Biochemist: The target is a carrier domain-containing protein from Streptosporangium: MTEPLAIGIAGMISTACEGRLTPEEILGSDISLSALGVTSLAVLRLIDAVEERFDVLLDLGGSAAYLDSFPLLVGHVDATLASRVVVVEIARSR

The starting antibody Fv, heavy chain (HC) and light chain (LC), each numbered sequentially: VH: EVKLEESGGGLVQPGGSMKLSCVASGFTSSRYWMNWVRQSPEKGLEWVAEIGISPYQEVTYYAESVKGRFTISSDKSKRSVYLQMNNLRAEDTGIYFCSLNVRFKDYWGQGTLVTVSS VL: QAVVTQESALTTSPGETVTLTCRSSTGAIAAYNFANWVQEKPDHLFTGLIGGTVVRVPGVPARFSGSLIGDKAALTITGAQTDDEAIYFCALNLDKSWVFGGGTKLTVL

Backbone model:
């Protein structure tokens, strides 16, 4: 269940845009973040916020187009967090 | 002050191997990206390999020209990255630079010369 | 293979504003291509100027700024100085690869 994560990330996008987009507008939208008017600076603020909040490394070296899609961004963060839990459990079983 | 120092370059014959090292200091983030970039008169600046580093994750990318021959790796405790270069070719000759990107700020080292020649 | 294109040479004068551009063969440059600008001075001295399209590296003078203009990434020098004479490279992340442009030789007369 990713609904709490999606709400959190929508809040981070809203903050990165200095409130110009509300979390509700982001959650309800089917268009890209750039089409909603999310700027280059807002994208960088968003990356920093997500990485800091969840202690993850967003994959910026691969195809980073997911950063322009709210559902793909949420999915990427969710998958990254899931893989982190597996690694920690393996290390502790020793 | 962020500082980068590359080492390990030298002369090597075609088909040989060489390992480059880069030590980065003067930053505190646990999340960062490091790259190898090479410069030659023939091709200018050419990206070689990238590694993304965090406490839980490591992700690597390679230029097509080096896939299968070069391996980028890290030692997080030393804030170091390495480039293992195998089956070297004359076109691999160049000055190899290490770069660090932390919170989108890009820092470069002084370079180390790699010469692949008979 | 994607190609990144820059002006081969530009000339400006001290105090003038000059803009260097960076274009991708794959189309319009977006924020997620993370345009980087780096300065080369003799002998092979590279200094990062701008990362993430818009972020100035600490210690880089405020006259350097990065942006997206139309389909291109841009490096603007507002009030060029004689010691800004250098070669300027841009790099873009284009689908699992960083691609450098050929560099722009900036002359400041």
């Amino acid at each position: 269940m990713t609904e709490p994560l999606a709400i959190g990330i929508a809040g981070m996008i809203s903050t990165a845009c200095e409130g110009r987009l509300t979390p509700e507008e982001i959650l309800g939208s089917d268009i890209s973040l750039s089409a909603l008017g999310v700027t280059s600076l807002a994208v960088l603020r968003l990356i920093d916020a997500v990485e800091e909040r969840f202690d993850v490394l967003l994959d910026l070296g691969g195809s980073a187009a997911y950063l322009d899609s709210f559902p793909l961004l949420v999915g990427h963060v969710d998958a990254t967090l899931a893989s982190r839990v597996v690694v920690v459990e393996i290390a502790r079983s020793r | 002050e962020v500082k980068l120092e590359e080492s390990g370059g030298g002369l090597v014959q075609p088909g040989g191997s060489m390992k480059l090292s880069c030590v980065a200091s003067g930053f505190t983030s646990s999340r960062y990206w490091m790259n190898w970039v090479r410069q030659s008169p023939e091709k200018g600046l050419e990206w070689v390999a990238e590694i993304g580093i965090s406490p839980y994750q490591e992700v690597t990318y390679y230029a097509e020209s080096v896939k299968g021959r070069f391996t980028i790796s890290s030692d997080k405790s030393k804030r170091s990255v390495y480039l293992q270069m195998n089956n070297l070719r004359a076109e691999d000759t160049g000055i190899y630079f290490c770069s660090l990107n932390v919170r989108f700020k890009d820092y470069w080292g002084q370079g180390t010369l790699v010469t692949v020649s008979s | 293979q994607a190609v990144v294109t820059q002006e081969s040479a530009l000339t400006t004068s001290p105090g003038e504003t000059v803009t260097l551009t960076c274009r991708s063969s794959t189309g319009a440059i977006a924020a997620y291509n993370f345009a980087n600008w780096v300065q080369e001075k003799p002998d092979h001295l590279f200094t990062g100027l701008i990362g993430g399209t818009v972020v100035r590296v600490p210690g880089v003078p405020a006259r350097f700024s990065g942006s997206l203009i139309g389909d291109k990434a841009a490096l603007t020098i507002t009030g060029a100085q004689t010691d800004d004479e250098a070669i300027y490279f841009c790099a873009l992340n284009l689908d699992k690869s960083w691609v450098f442009g050929g560099g722009t030789k900036l002359t400041v007369l």

Structural biologist: Every structure and every change in binding here is a model's prediction, not a measurement.

Biochemist: What does HC p.Gln57Ser do?

Structural biologist: This CDR-H2 glutamine rests on target Leu57 and hydrogen-bonds to its backbone. Computed binding holds steady. Serine makes no lasting contact, but HC Ser54 now meets target Leu57, perhaps compensating. The starting design remains the running best.

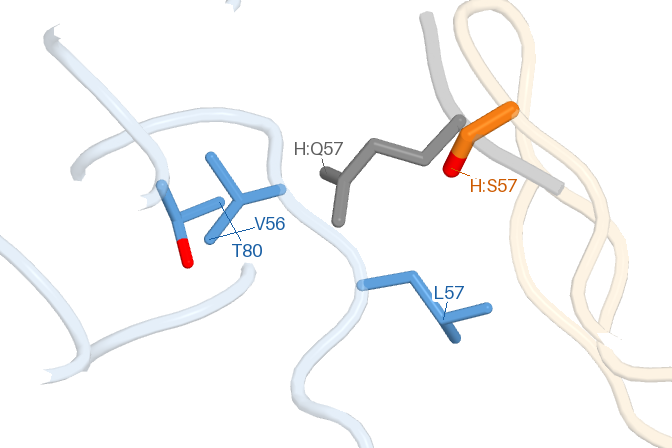
HC p.Gln57Ser near target Val56, Leu57 and Thr80, with the old side chain gray, the new one orange and target residues blue. Only one of the repeated predictions is pictured each time, with dashes for its possible hydrogen bonds; the text goes by what most predictions agree on, which may be fewer bonds.

Biochemist: And HC p.Glu50Thr and p.Gly52Ser with LC p.Phe34Leu?

Structural biologist: The HC residues graze target Gly61 and Leu57, respectively, while the phenylalanine covers target Leu44, Ile47, Leu60 and Leu67. Computed binding goes down. Leucine reaches only Leu60, and HC Gln57 and Tyr61 lose hydrogen bonds to the target backbone. Poorer hydrophobic coverage is plausible, but no replacement is isolated.

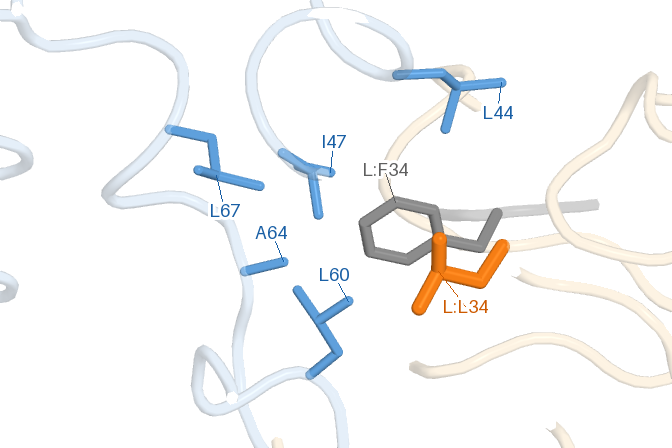
LC p.Phe34Leu with target Leu44, Ile47, Leu60, Ala64 and Leu67.

Biochemist: What about LC p.Ala30Met?

Structural biologist: That CDR-L1 alanine has no stable contact. With methionine, computed binding goes up, making this candidate the running best. The longer, flexible side chain brushes target Ser34 and Asp68, possibly extending the interface, though such light contact explains little.

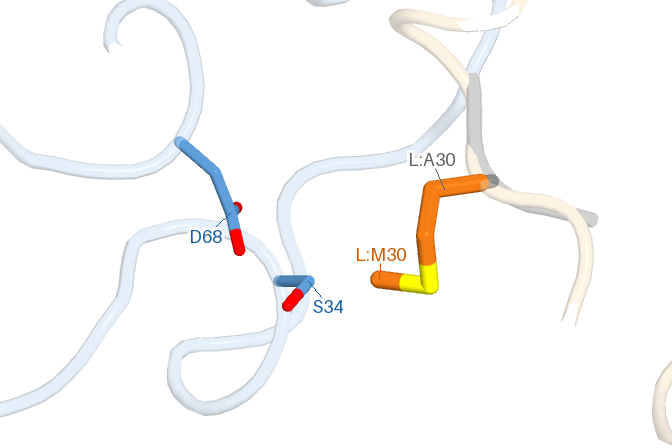
LC p.Ala30Met with target Ser34 and Asp68.

Biochemist: How does HC p.Arg31Tyr fare?

Structural biologist: The CDR-H1 arginine lies against target Glu51 and Leu57 and forms salt bridges with Glu52 and Asp55. Computed binding drops. Tyrosine hydrogen-bonds to Asp55 and touches Val56 and Leu57, but a neutral ring probably cannot replace a positive charge beside these acids.

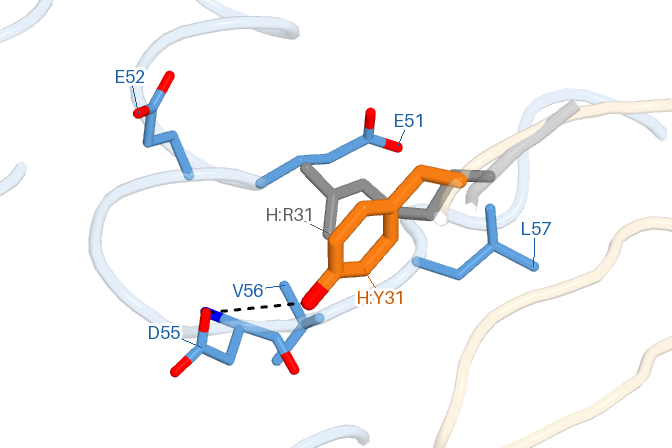
HC p.Arg31Tyr with target Glu51, Glu52, Asp55, Val56 and Leu57.

Biochemist: Suppose we combine HC p.Trp33Tyr and LC p.Lys96Ser.

Structural biologist: Tryptophan spreads across target loop residues Leu57, Asp59, Leu60 and Gly61; lysine meets Gly62. Down goes computed binding. Both newcomers hydrogen-bond to the loop's backbone, but tyrosine no longer covers Asp59 or Gly61, and HC Tyr61 loses its bond to target Gly62. The broader ring may matter more than added hydrogen bonds, though either replacement could be responsible.

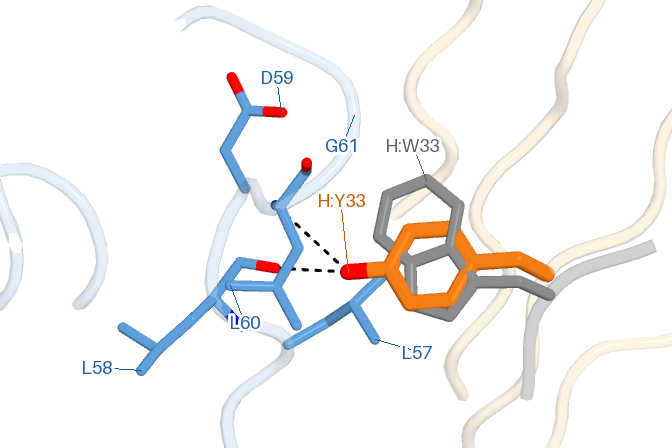
HC p.Trp33Tyr with target Leu57, Leu58, Asp59, Leu60 and Gly61.

Biochemist: What of HC p.Arg31Lys with HC p.Tyr56Glu?

Structural biologist: Arginine pairs with target Glu52 and Asp55, and the CDR-H2 tyrosine leans on target Arg84 and Val88. Computed binding is about level, so neither replacement is kept. Lysine retains the Asp55 salt bridge, while glutamate only skims Arg84, Val87 and Val88. That fits the idea that charge is what counts at HC position 31.

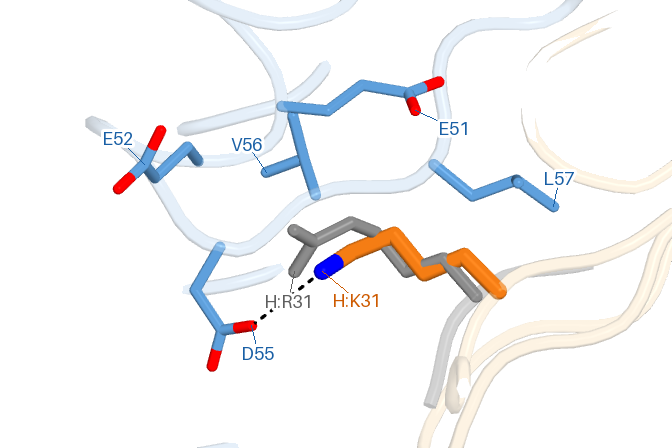
HC p.Arg31Lys with target Glu51, Glu52, Asp55, Val56 and Leu57.

Biochemist: And LC p.Tyr32Leu?

Structural biologist: This CDR-L1 ring sits against target Ala64, Ala65, Leu67 and Asp68. Computed binding falls sharply. Leucine keeps Ala64 and Leu67 and picks up Val43, but leaves Ala65 and Asp68. LC Ala31 also loses target Val43, and HC Tyr61 its bond to target Gly62. A flat aromatic face seems to seat the antibody in a way leucine cannot.

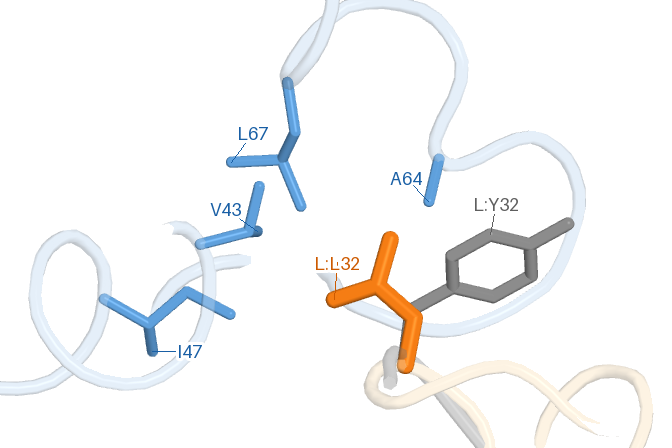
LC p.Tyr32Leu with target Val43, Ile47, Ala64 and Leu67, the old binder overlaid on the new pose.

Biochemist: What happens with HC p.Ser54Asp and HC p.Phe104Gln?

Structural biologist: Serine just reaches target Leu57, and the CDR-H3 phenylalanine presses on target Leu44 and Ile47. Computed binding goes far down, and the complex cannot be placed reliably. A polar amide against hydrophobic helix residues could be costly, as could another acid near an acidic loop.

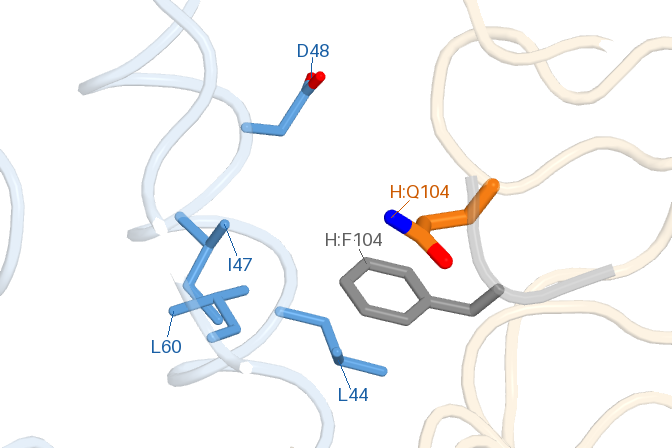
HC p.Phe104Gln with target Leu44, Ile47, Asp48 and Leu60.

Biochemist: How about HC p.Gln57Arg plus LC p.Met30Leu?

Structural biologist: In the running best, glutamine lightly touches target Leu57 and Thr80, and methionine Ser34 and Asp68. Computed binding hardly moves, and the running best stands. Arginine hydrogen-bonds to the target Leu57 backbone, while leucine grazes Asp68. Both positions look peripheral enough to accept these alternatives.

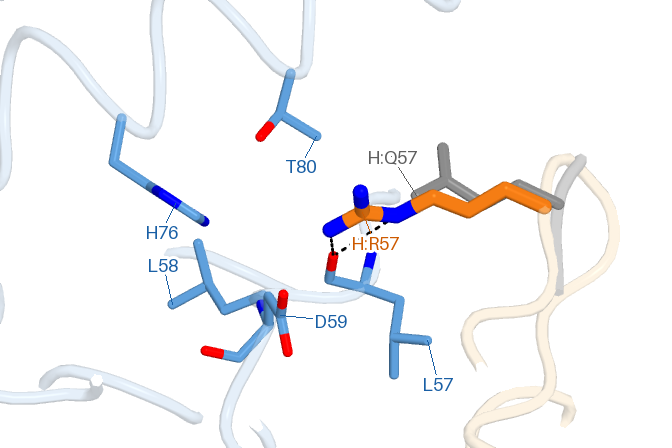
HC p.Gln57Arg with target Leu57, Leu58, Asp59, His76 and Thr80.

Biochemist: What does HC p.Gly52Ile give?

Structural biologist: This CDR-H2 glycine makes glancing contact with target Leu57. The result is a steep fall in computed binding, with no trustworthy arrangement to inspect. A bulky, branched side chain may crowd the site or distort the antibody loop. The earlier candidate with serine here also lost ground, though it carried other replacements.

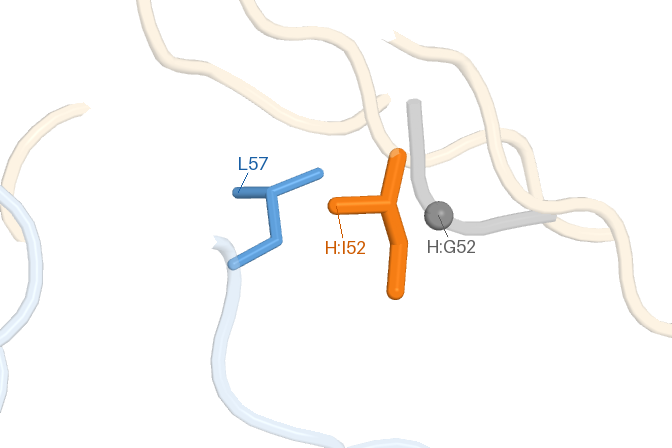
HC p.Gly52Ile with target Leu57.

Biochemist: Consider LC p.Ala31Leu, p.Tyr32Arg and p.Phe34Ala together.

Structural biologist: Alanine nestles against target Ser40 and Val43, tyrosine covers the stretch around Ala64 and Leu67, and phenylalanine lies on the Leu44 patch. Computed binding plunges, leaving the docking uncertain. Removing both rings probably strips away hydrophobic packing, although the added bulk at LC position 31 may contribute.

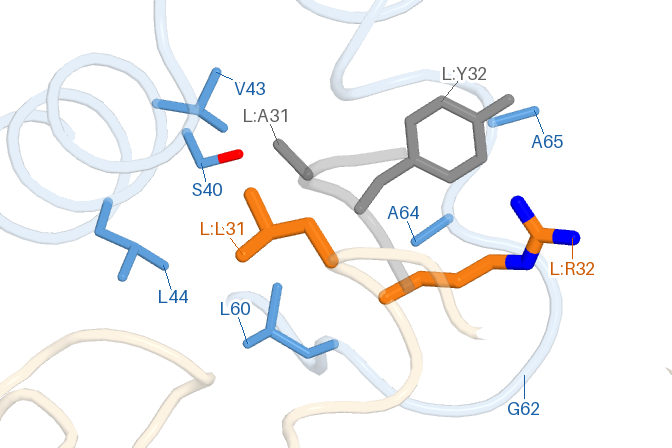
LC p.Tyr32Arg and p.Ala31Leu with target Ser40, Val43, Leu44, Leu60, Gly62, Ala64 and Ala65.

Biochemist: And HC p.Phe104Leu with LC p.Asn93Thr?

Structural biologist: Phenylalanine contacts target Leu44 and Ile47; the CDR-L3 asparagine skims target Leu60, Gly61 and Gly62. This pair lowers computed binding. Leucine holds only Leu44, and threonine has no persistent partner. HC Ser30 and Arg31 gain hydrogen bonds, but HC Trp33 slips off target Asp59, Leu60 and Gly61. Either smaller side chain might let the interface shift.

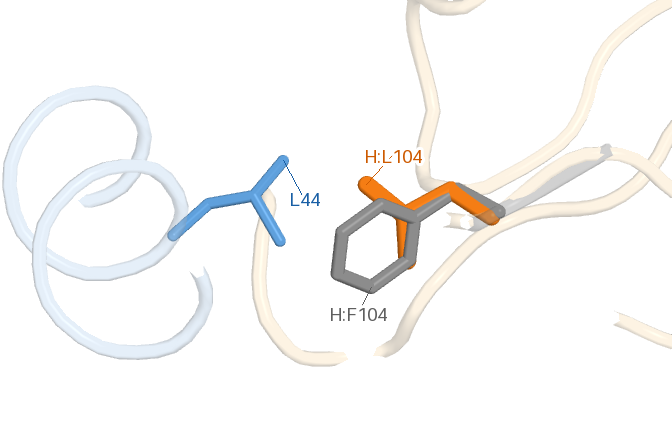
HC p.Phe104Leu with target Leu44, the old binder overlaid on the new pose.

Biochemist: What about LC p.Ala31Val alone?

Structural biologist: Alanine's methyl group meets target Ser40 and Val43. Computed binding goes down heavily. Valine touches the same residues, so the contacts don't explain it. A tight space against the helix is one possibility, consistent with the candidate carrying leucine here.

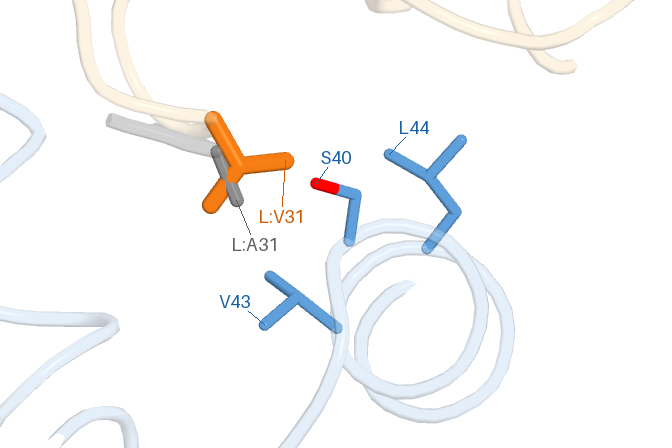
LC p.Ala31Val with target Ser40, Val43 and Leu44.

Biochemist: How do HC p.Asp106Tyr and LC p.Val55Ala fare together?

Structural biologist: The CDR-H3 aspartate has no regular target partner, and the CDR-L2 valine brushes target Leu44. Computed binding rises, and both join the running best. Tyrosine makes no lasting contact and alanine still brushes Leu44, but LC Val54 gains target Ser40. CDR-L2 may settle closer, or shedding a negative charge may suit this acidic target; the effects aren't separated.

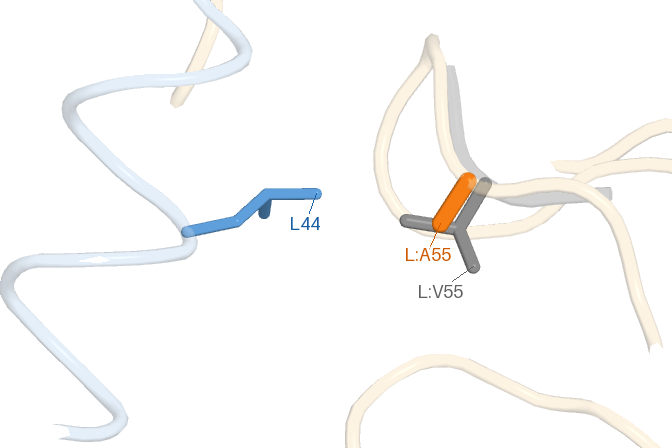
LC p.Val55Ala with target Leu44.

Biochemist: And HC p.Gln57Glu?

Structural biologist: Here glutamine again rests on target Leu57 and bonds to its backbone. There is no clear change in computed binding, so glutamine stays. Glutamate touches Leu57 and Thr80 without that bond, and HC Arg103 loses a salt bridge to target Asp48. As with serine and arginine, HC position 57 appears permissive.

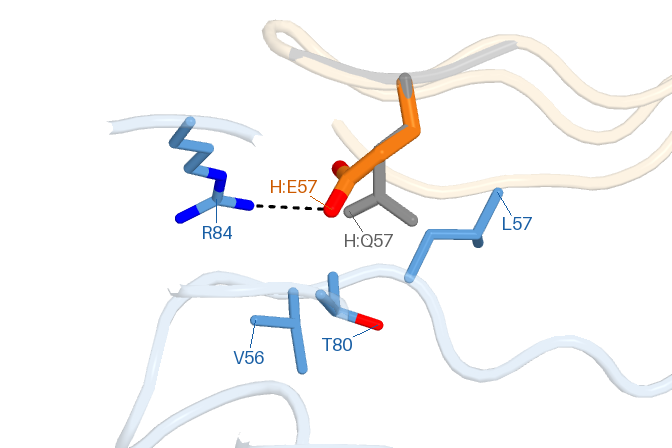
HC p.Gln57Glu with target Val56, Leu57, Thr80 and Arg84.

Biochemist: What about HC p.Tyr56His with LC p.Thr53Ala and p.Ser97Gly?

Structural biologist: Tyrosine lies against target Arg84, threonine against Ser40, and serine just meets Gly61. Computed binding goes up, and all three enter the running best. Histidine keeps Arg84 and hydrogen-bonds to Asp55, alanine only grazes Ser40, and glycine has no steady contact. LC Asn93 gains a bond to the target Leu60 backbone, while LC Lys96 leaves target Gly62. The new hydrogen bonds may help, but no single replacement earns the credit.

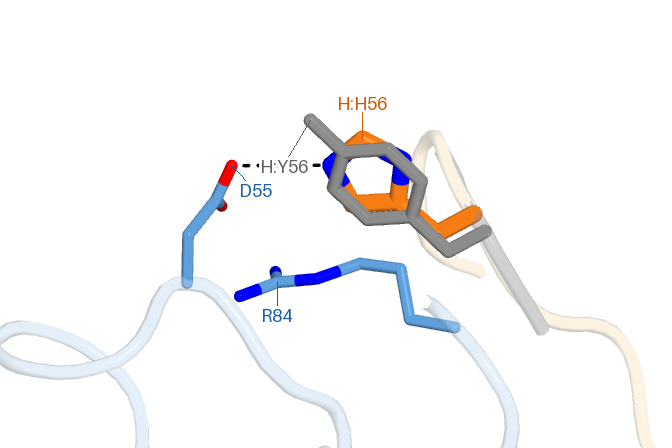
HC p.Tyr56His with target Asp55 and Arg84.

Biochemist: Which design comes out best overall?

Structural biologist: That one, with a confidently predicted interface and computed binding far above the start. It carries HC p.Tyr56His and p.Asp106Tyr, and LC p.Ala30Met, p.Thr53Ala, p.Val55Ala and p.Ser97Gly.

Its sequence is: VH: EVKLEESGGGLVQPGGSMKLSCVASGFTSSRYWMNWVRQSPEKGLEWVAEIGISPHQEVTYYAESVKGRFTISSDKSKRSVYLQMNNLRAEDTGIYFCSLNVRFKYYWGQGTLVTVSS VL: QAVVTQESALTTSPGETVTLTCRSSTGAIMAYNFANWVQEKPDHLFTGLIGGAVARVPGVPARFSGSLIGDKAALTITGAQTDDEAIYFCALNLDKGWVFGGGTKLTVL

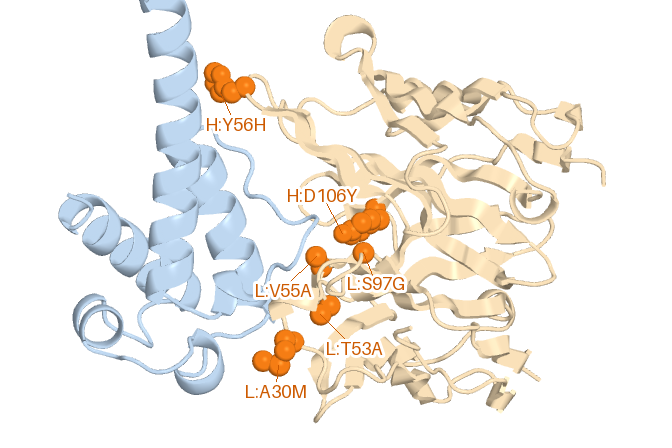
The whole final complex, target pale blue and binder pale orange, with side chains that differ from the start as orange spheres.

Biochemist: So what does this target want from a binder?

Structural biologist: The predictions favor aromatic rings over its hydrophobic surface: HC Phe104 and LC Phe34 on target Leu44, Ile47 and Leu60, LC Tyr32 around target Ala64 and Leu67, and HC Trp33 along the loop from target Leu57 to Gly61. The evidence is cleanest for LC Tyr32, since the others changed only in combinations.

They also favor a positive charge at HC position 31, facing target Glu52 and Asp55. In the best model, HC Arg103 pairs with target Asp48, while HC His56, HC Tyr61 and LC Asn93 hydrogen-bond to the target loop.

The gains come from peripheral positions, and HC position 57 tolerates variety. The predictions argue against shrinking the central rings, removing the charge at HC position 31, or adding bulk at HC Gly52 or LC Ala31.